# Design review: an antibody Fv against a PaaI family thioesterase

The target is a PaaI family thioesterase from Sphingomonadaceae, possibly a single domain of the protein.

Target sequence: MAEALMQHEDILGLGRPPCSEALNSVILEADKEAGEVRMRFDAPMAFTSPRGTIQGGFVAAMVDEVIGIPVLVKSGGANAPLTLELSVTYINPVLPGRVYGEGQIIRMGRNIGFLEAQLYDEAGKLLVKATSTVKIGPAMIESAKQ

Starting Fv: VH: QVQLQESGPGLVKPSETLSLTCTVSGFSISSYFLHWVRQAPGKGLEWLGVITDDGYTVYNTPFTSRLTISVDTSKNQFSLKLSSVTAADTAVYYCARRSFSALAHWGQGTLVTVSS VL: EIVLTQSPDFQSVTPKEKVTITCRASQSIFRMLHWYQQKPDQSPKLLIKHANRLESGIPSRFSGSGSGTDFTLTINSLEAEDAATYYCQQIFSAQNTFGQGTKLEIK

This is the structural model for those sequences.
Amino acid sequence: MAEALMQHEDILGLGRPPCSEALNSVILEADKEAGEVRMRFDAPMAFTSPRGTIQGGFVAAMVDEVIGIPVLVKSGGANAPLTLELSVTYINPVLPGRVYGEGQIIRMGRNIGFLEAQLYDEAGKLLVKATSTVKIGPAMIESAKQ
Amino acid sequence: QVQLQESGPGLVKPSETLSLTCTVSGFSISSYFLHWVRQAPGKGLEWLGVITDDGYTVYNTPFTSRLTISVDTSKNQFSLKLSSVTAADTAVYYCARRSFSALAHWGQGTLVTVSS
Amino acid sequence: EIVLTQSPDFQSVTPKEKVTITCRASQSIFRMLHWYQQKPDQSPKLLIKHANRLESGIPSRFSGSGSGTDFTLTINSLEAEDAATYYCQQIFSAQNTFGQGTKLEIK
């Protein structure tokens, strides 16, 4: 836990955002040159639907984090993705508990990025696949520096 | 630098338990999925199982009653135990680390022969 | 259970030729398939991830394609050191099984 938190700040150059705290997200691996990231999340019971599975909107939140972080990693924290499109395919149910994700840059120009990600369960079974189109912009704006 | 090294007895008697250890370096064992794969002489690769960073295990179905994979984080080691072995369990045994969904790092393998 | 069936089991090949190996999954696995190369007395080596993503350090003469159930590994302009056994592996299910292997030998 402490080692992973140090890695998170070293990789991103930023403190852990509140949305990452809510999901207990942790960066497990990062490859700056390839633009790839592997993460884990703890999906709480509070996010479940009446059927006992994680509601699709909260699944999309986990996906959105893992799919976007490669942009931050590749730029050393200087640039962040601004989501223009997120397409999520729900293949198997996501249960409360540990969820793993991998994200990678498919193609990135100066202004637009094309990204993809997968989520898998603790056993390694594929749960979700996703694509995203993003605008590339500065990670920090003046009003957010506080 | 990521390294994995298998160790253990090269000869095991039938009906006994095959026990192997994989010692790792260059990474924290608690951050990765760790696999065992074997290969009988002249045959293909056979996936045995995985232990996750959280200690959860998945075994290949034919082995579920005989196979145990465990981790010792204090020694940076994970292990394989296969009970009730027969000559069919003679193989080279590999440990491997998952990285970005693939087995990108492998040990050199160790031959275990099951013979009386 | 997902079964991967490779074809052919064995192929005798000539340097500089294009070589194609197939892997067929018993059910759709999307692109959740990896390819490995194993030379005699060596550990397997990762070549391709997710059907078509070439691993860093692997020569560009290797490529992969396919999705769903049918997958292809291609070696454009075969070299002598490419004589090896090739395995596909699925990562769609928790049972991360391998295909039976395809052995390439130089004529």

The site spans several strands and their adjoining loops. It mixes acidic residues (E29, E36, E102, E116) and basic ones (R38, R40, R98, K129) with the rings of Y100 and Y120 and a loop running from D121 to L126.

Binder residues carry H: or L: for the heavy or light chain, and target residues have no prefix. Numbering is sequential along each chain. All structures and outcomes here are computational predictions, with no measurement of binding behind them.

## Step 1: H:F33W

In CDR-H1, H:F33 rests against Y100 and Y120. With tryptophan there, the design ranks far higher and becomes the baseline. The indole keeps both tyrosine contacts and also reaches E122, A123 and G124, so its advantage probably lies in spanning the strands and the loop.

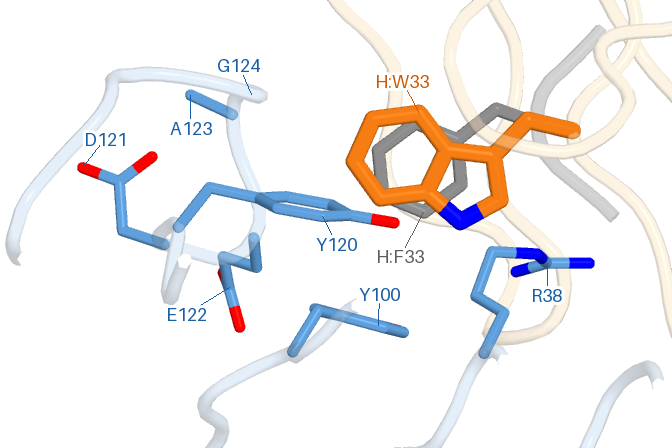
H:F33W, with the old side chain in gray, the new one in orange, and target residues including Y100, Y120 and E122 to G124 in blue. Each close-up shows one of several predicted models, with close polar atoms joined by dashes; the text follows the consensus of the predictions, so the two can differ.

## Step 2: H:Y32K and H:S99H

Both changes involve partners of E29: H:Y32 lies against it and H:S99 hydrogen-bonds to it. The variant is far less likely to bind, by the model, and is dropped. Lysine might seem a good match for glutamate, but no reliable pose emerges to show what either change does.

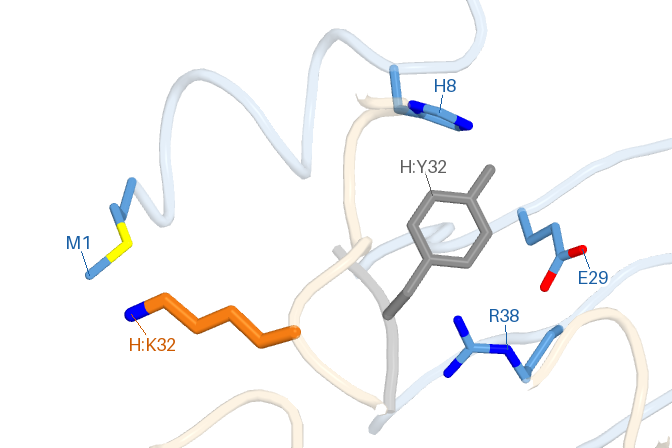
H:Y32K laid onto the earlier design's pose, with target E29 and R38.

## Step 3: H:S30W, H:W33M, H:Y56K and L:M32V

H:S30 has no stable contact, while H:W33 spans the tyrosines and the loop, H:Y56 touches E122 and A123, and L:M32 meets Q118 and L126. Together the replacements rank far lower, and the baseline stands. The complex is too uncertain to interpret. Losing the indole is a plausible cause, though it is not isolated.

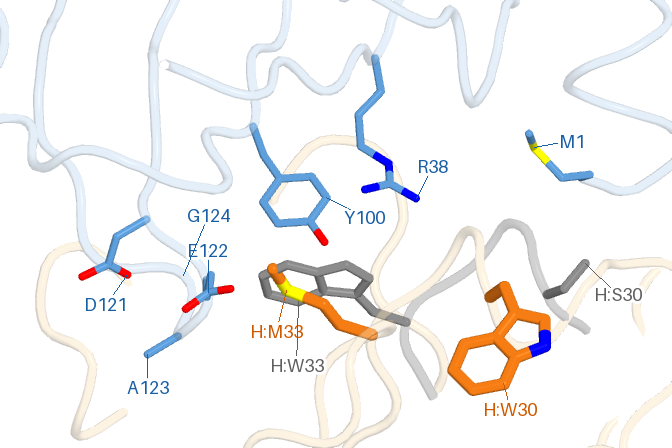
H:W33M and H:S30W, with target R38, Y100 and D121 to G124.

## Step 4: H:S31L and L:F30Y

H:S31 hydrogen-bonds to R38 through its backbone, and L:F30 in CDR-L1 lies on I91 and K129. The pair ranks higher, and both changes carry forward.

Leucine keeps the backbone bond and adds nonpolar contact with L5, while tyrosine keeps the phenylalanine's partners. The starting design's salt bridge from H:R97 to E29 also reappears. The added packing may explain the gain, but neither change is tested alone.

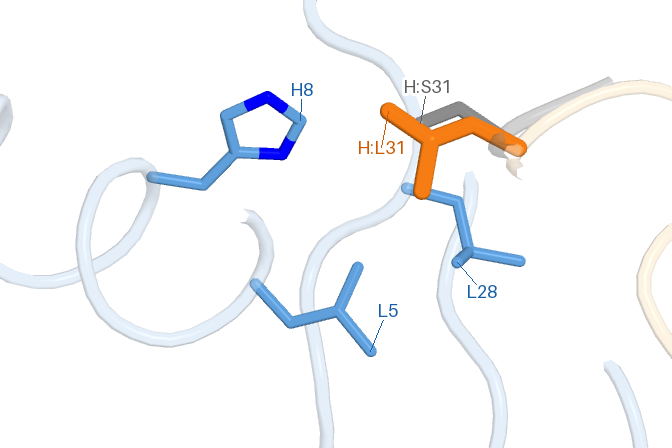
H:S31L, with target L5, H8 and L28.

## Step 5: H:T52W and H:F100K

H:T52 only grazes E122, whereas H:F100 in CDR-H3 nestles against E29 to D31 and E36 to R38. The model rates this variant far less likely to bind, so it is set aside. There is no dependable pose. Lysine may be a poor substitute for a flat ring despite the nearby acids, or tryptophan may crowd H:52.

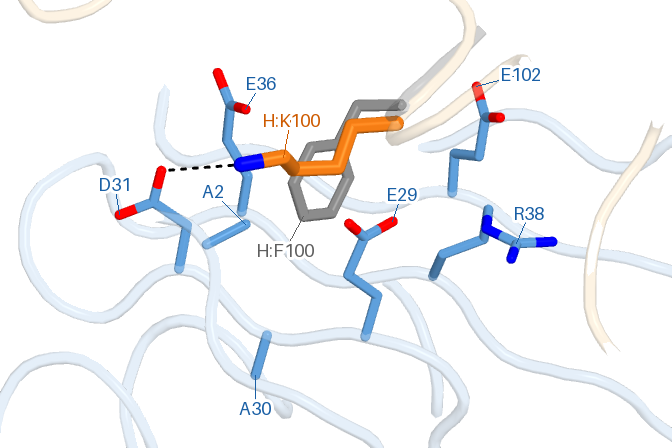
H:F100K, with target E29 to D31, E36 and R38.

## Step 6: H:R98K and H:S101Y

These CDR-H3 residues both engage E102, H:R98 by a salt bridge and H:S101 through its backbone. Changing them ranks far lower, and neither change is kept.

Lysine retains the charge but loses the bridge, merely brushing E29. Tyrosine lies against E102 and Y120 and hydrogen-bonds to the G124 backbone. These contacts apparently cannot replace the polar links to E102.

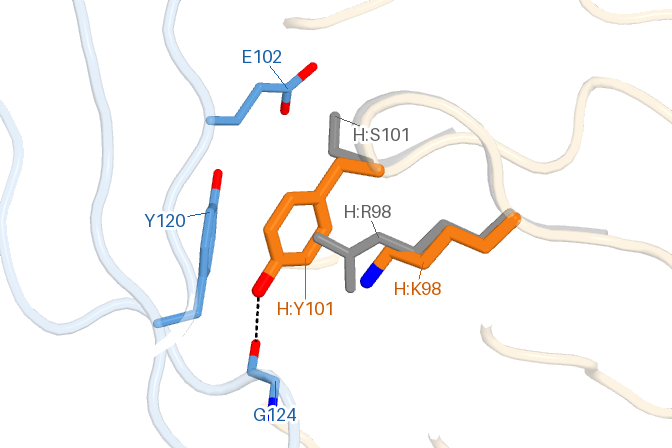
H:S101Y and H:R98K, with target E102, Y120 and G124.

## Step 7: H:Y32H, H:D53V, H:R98Y and L:Y30W

In the baseline, H:Y32 touches E29, H:D53 pairs with R40 and hydrogen-bonds to Y100, H:R98 pairs with E102, and L:Y30 covers I91 and K129. The combination ranks far lower and is discarded. Removing the salt bridges could be responsible, but without a trustworthy structure the cause stays open.

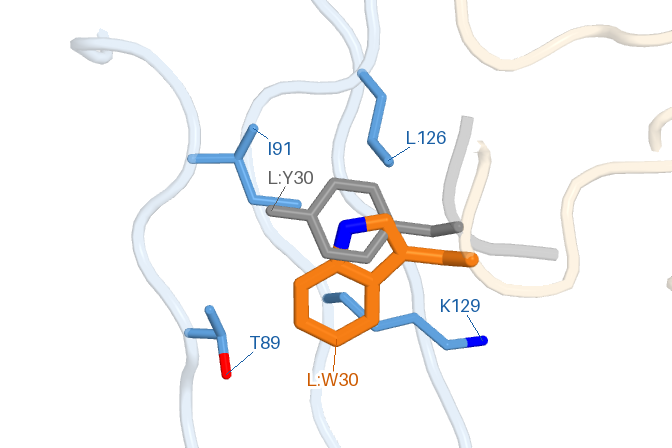
L:Y30W, with target T89, I91, L126 and K129.

## Step 8: L:F92A

L:F92 in CDR-L3 leans on I91 and L126 and shares a backbone hydrogen bond with L126. Alanine ranks about the same, and the baseline keeps phenylalanine. The backbone bond survives and L:Y30 now touches L126, which may be why the ring is dispensable.

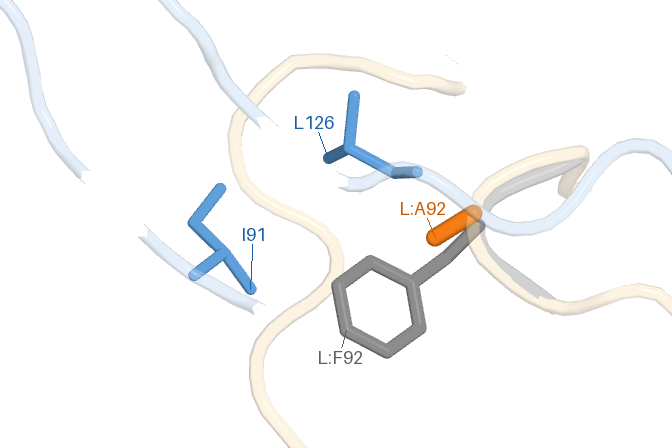
L:F92A, with target I91 and L126.

## Step 9: H:F100Y

This change adds a hydroxyl to the ring lying against E29 to D31 and E36 to R38. By the model, the result is less likely to bind, so phenylalanine stays.

Tyrosine hydrogen-bonds to the D31 backbone but loses contact with A30, while H:L31 picks up A4. The new bond may not repay the cost of shifting the ring and stripping water from the hydroxyl.

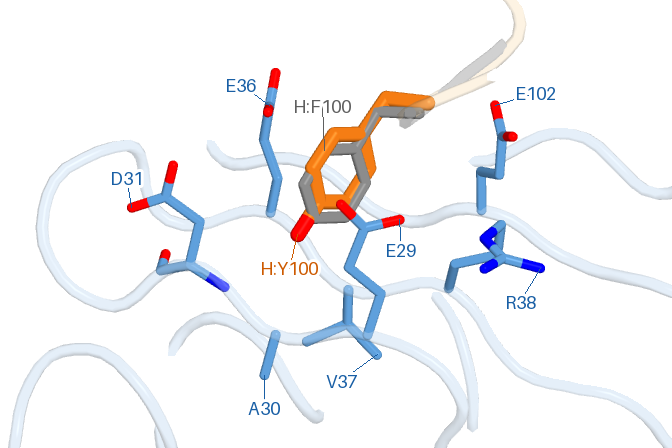
H:F100Y, with target E29 to D31 and E36 to R38.

## Step 10: H:R98Y

Here the arginine that pairs with E102 is replaced on its own. The design ranks far lower, leaving the baseline as it is.

Tyrosine makes only glancing contact with E29, R38, E102 and Y120, although H:S101 gains a hydrogen bond to E102. Read alongside step 6, this suggests that the position needs arginine's reach as well as its charge.

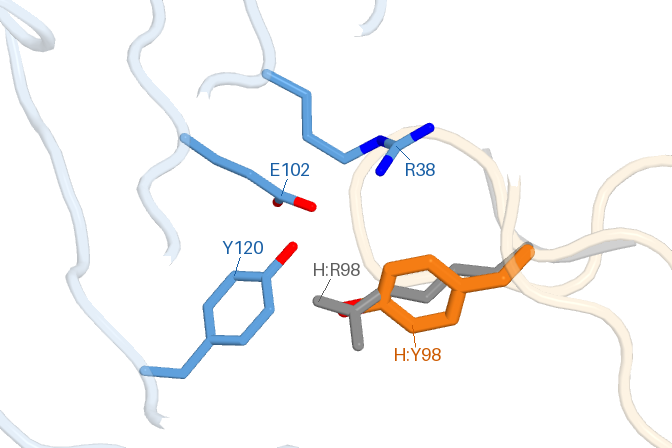
H:R98Y, with target R38, E102 and Y120.

## Step 11: H:T52L and L:S93L

Two small polar residues become leucine: H:T52, which skims E122, and L:S93, which skims G124 and K125. Binding is far less likely, by the model, and both changes are dropped. The variant cannot be placed with confidence. As in step 5, extra bulk beside the loop is a possible but unproven cause.

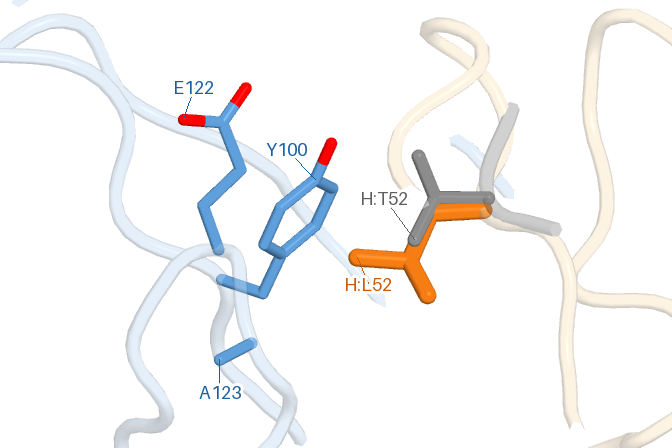
H:T52L, with target Y100, E122 and A123.

## Step 12: H:V58Y and L:A94Y

H:V58 and L:A94 both sit against A123. The double tyrosine variant ranks far lower and is not adopted.

Both rings still touch A123, H:Y58 adds E122, and H:S101 gains a bond to E102, while H:Y56 loses A123. Crowding is conceivable, but the contacts do not explain so large a drop.

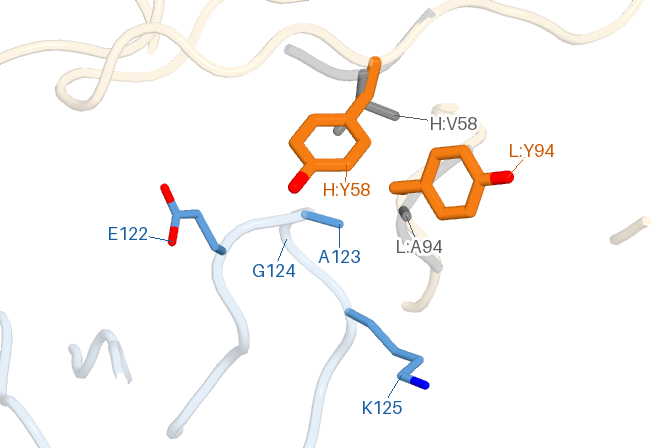
H:V58Y and L:A94Y, with target E122 to K125.

## Step 13: H:Y32F, H:Y56V, L:R31T and L:M32Q

H:Y32 contacts E29, H:Y56 lies on E122 and A123, L:R31 forms a salt bridge with E116, and L:M32 touches Q118 and L126. This set ranks higher and becomes the baseline.

H:F32 touches both E29 and R38, while H:V56 hardly reaches E122. L:T31 trades the salt bridge for a hydrogen bond to K129, and L:Q32 bonds to Y120 while staying against L126. Elsewhere, H:S101 gains hydrogen bonds to E102 and Y120, and L:R53 to Q104. The richer polar network is a likely reason, though no single change can take the credit.

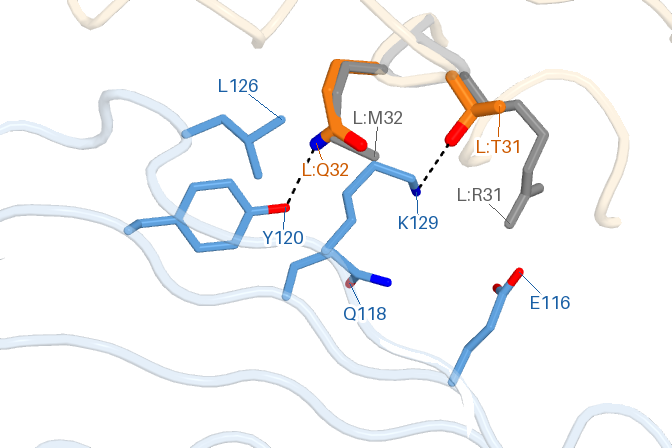
L:M32Q and L:R31T, with target E116, Q118, Y120, L126 and K129.

## Step 14: H:W33Y

H:W33 now rests on Y100, A123 and G124. With tyrosine the design ranks lower, so tryptophan remains.

Tyrosine holds Y100 and hydrogen-bonds to the E122 backbone, but gives up A123 and G124. E122 now touches H:T52 and lies near the acidic H:D53 and H:D54, and H:F32 loses R38. Reduced loop coverage and charge repulsion probably both contribute.

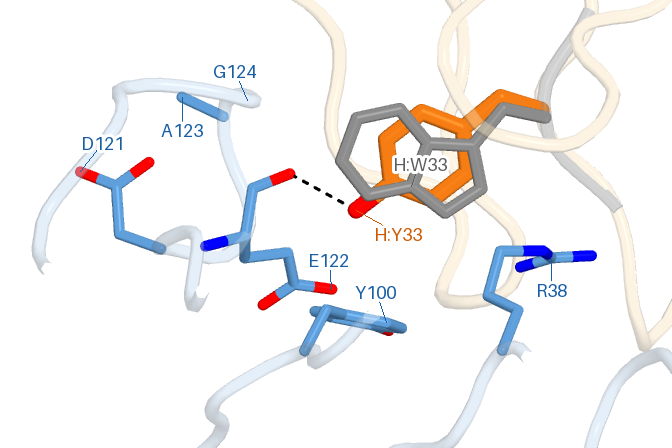
H:W33Y, with target R38, Y100 and D121 to G124.

## The resulting design

The best design comes from step 13 and ranks far higher than the start, with a confidently predicted interface. It carries H:S31L, H:Y32F, H:F33W, H:Y56V, L:F30Y, L:R31T and L:M32Q.

Final Fv: VH: QVQLQESGPGLVKPSETLSLTCTVSGFSISLFWLHWVRQAPGKGLEWLGVITDDGVTVYNTPFTSRLTISVDTSKNQFSLKLSSVTAADTAVYYCARRSFSALAHWGQGTLVTVSS VL: EIVLTQSPDFQSVTPKEKVTITCRASQSIYTQLHWYQQKPDQSPKLLIKHANRLESGIPSRFSGSGSGTDFTLTINSLEAEDAATYYCQQIFSAQNTFGQGTKLEIK

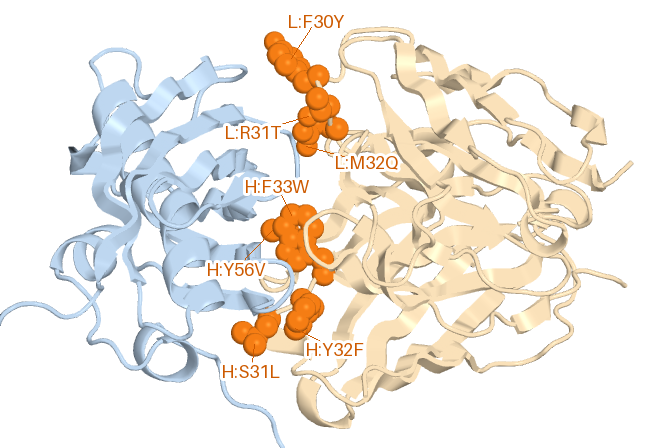
The whole final complex, with the target in pale blue, the binder in pale orange, and side chains that differ from the start as orange spheres.

## What this target wants from a binder

The predictions most clearly favor three residues, each tested by single changes. Tryptophan at H:33 spans Y100 and the loop at A123 and G124, and phenylalanine at H:100 covers the strands around A30 and V37. Arginine is favored at H:98, although its earlier bridge to E102 is not among the final design's contacts.

Around these, the favored design has complementary charges: H:D53 with R40 and R98, H:D54 with R98, H:R97 with E29, L:K49 with E36, and L:R53 with E116. Leucine at H:31, aromatic rings at H:32 and L:30, and neutral hydrogen-bonding side chains at L:31 and L:32 have support only from grouped changes. At L:92, the backbone bond appears to matter more than the ring.

The predictions argue against tyrosine at H:33, H:98 or H:100, even where it adds a hydrogen bond. More tentatively, since these changes come in pairs, they favor keeping side chains small at H:52, H:58, H:101, L:93 and L:94.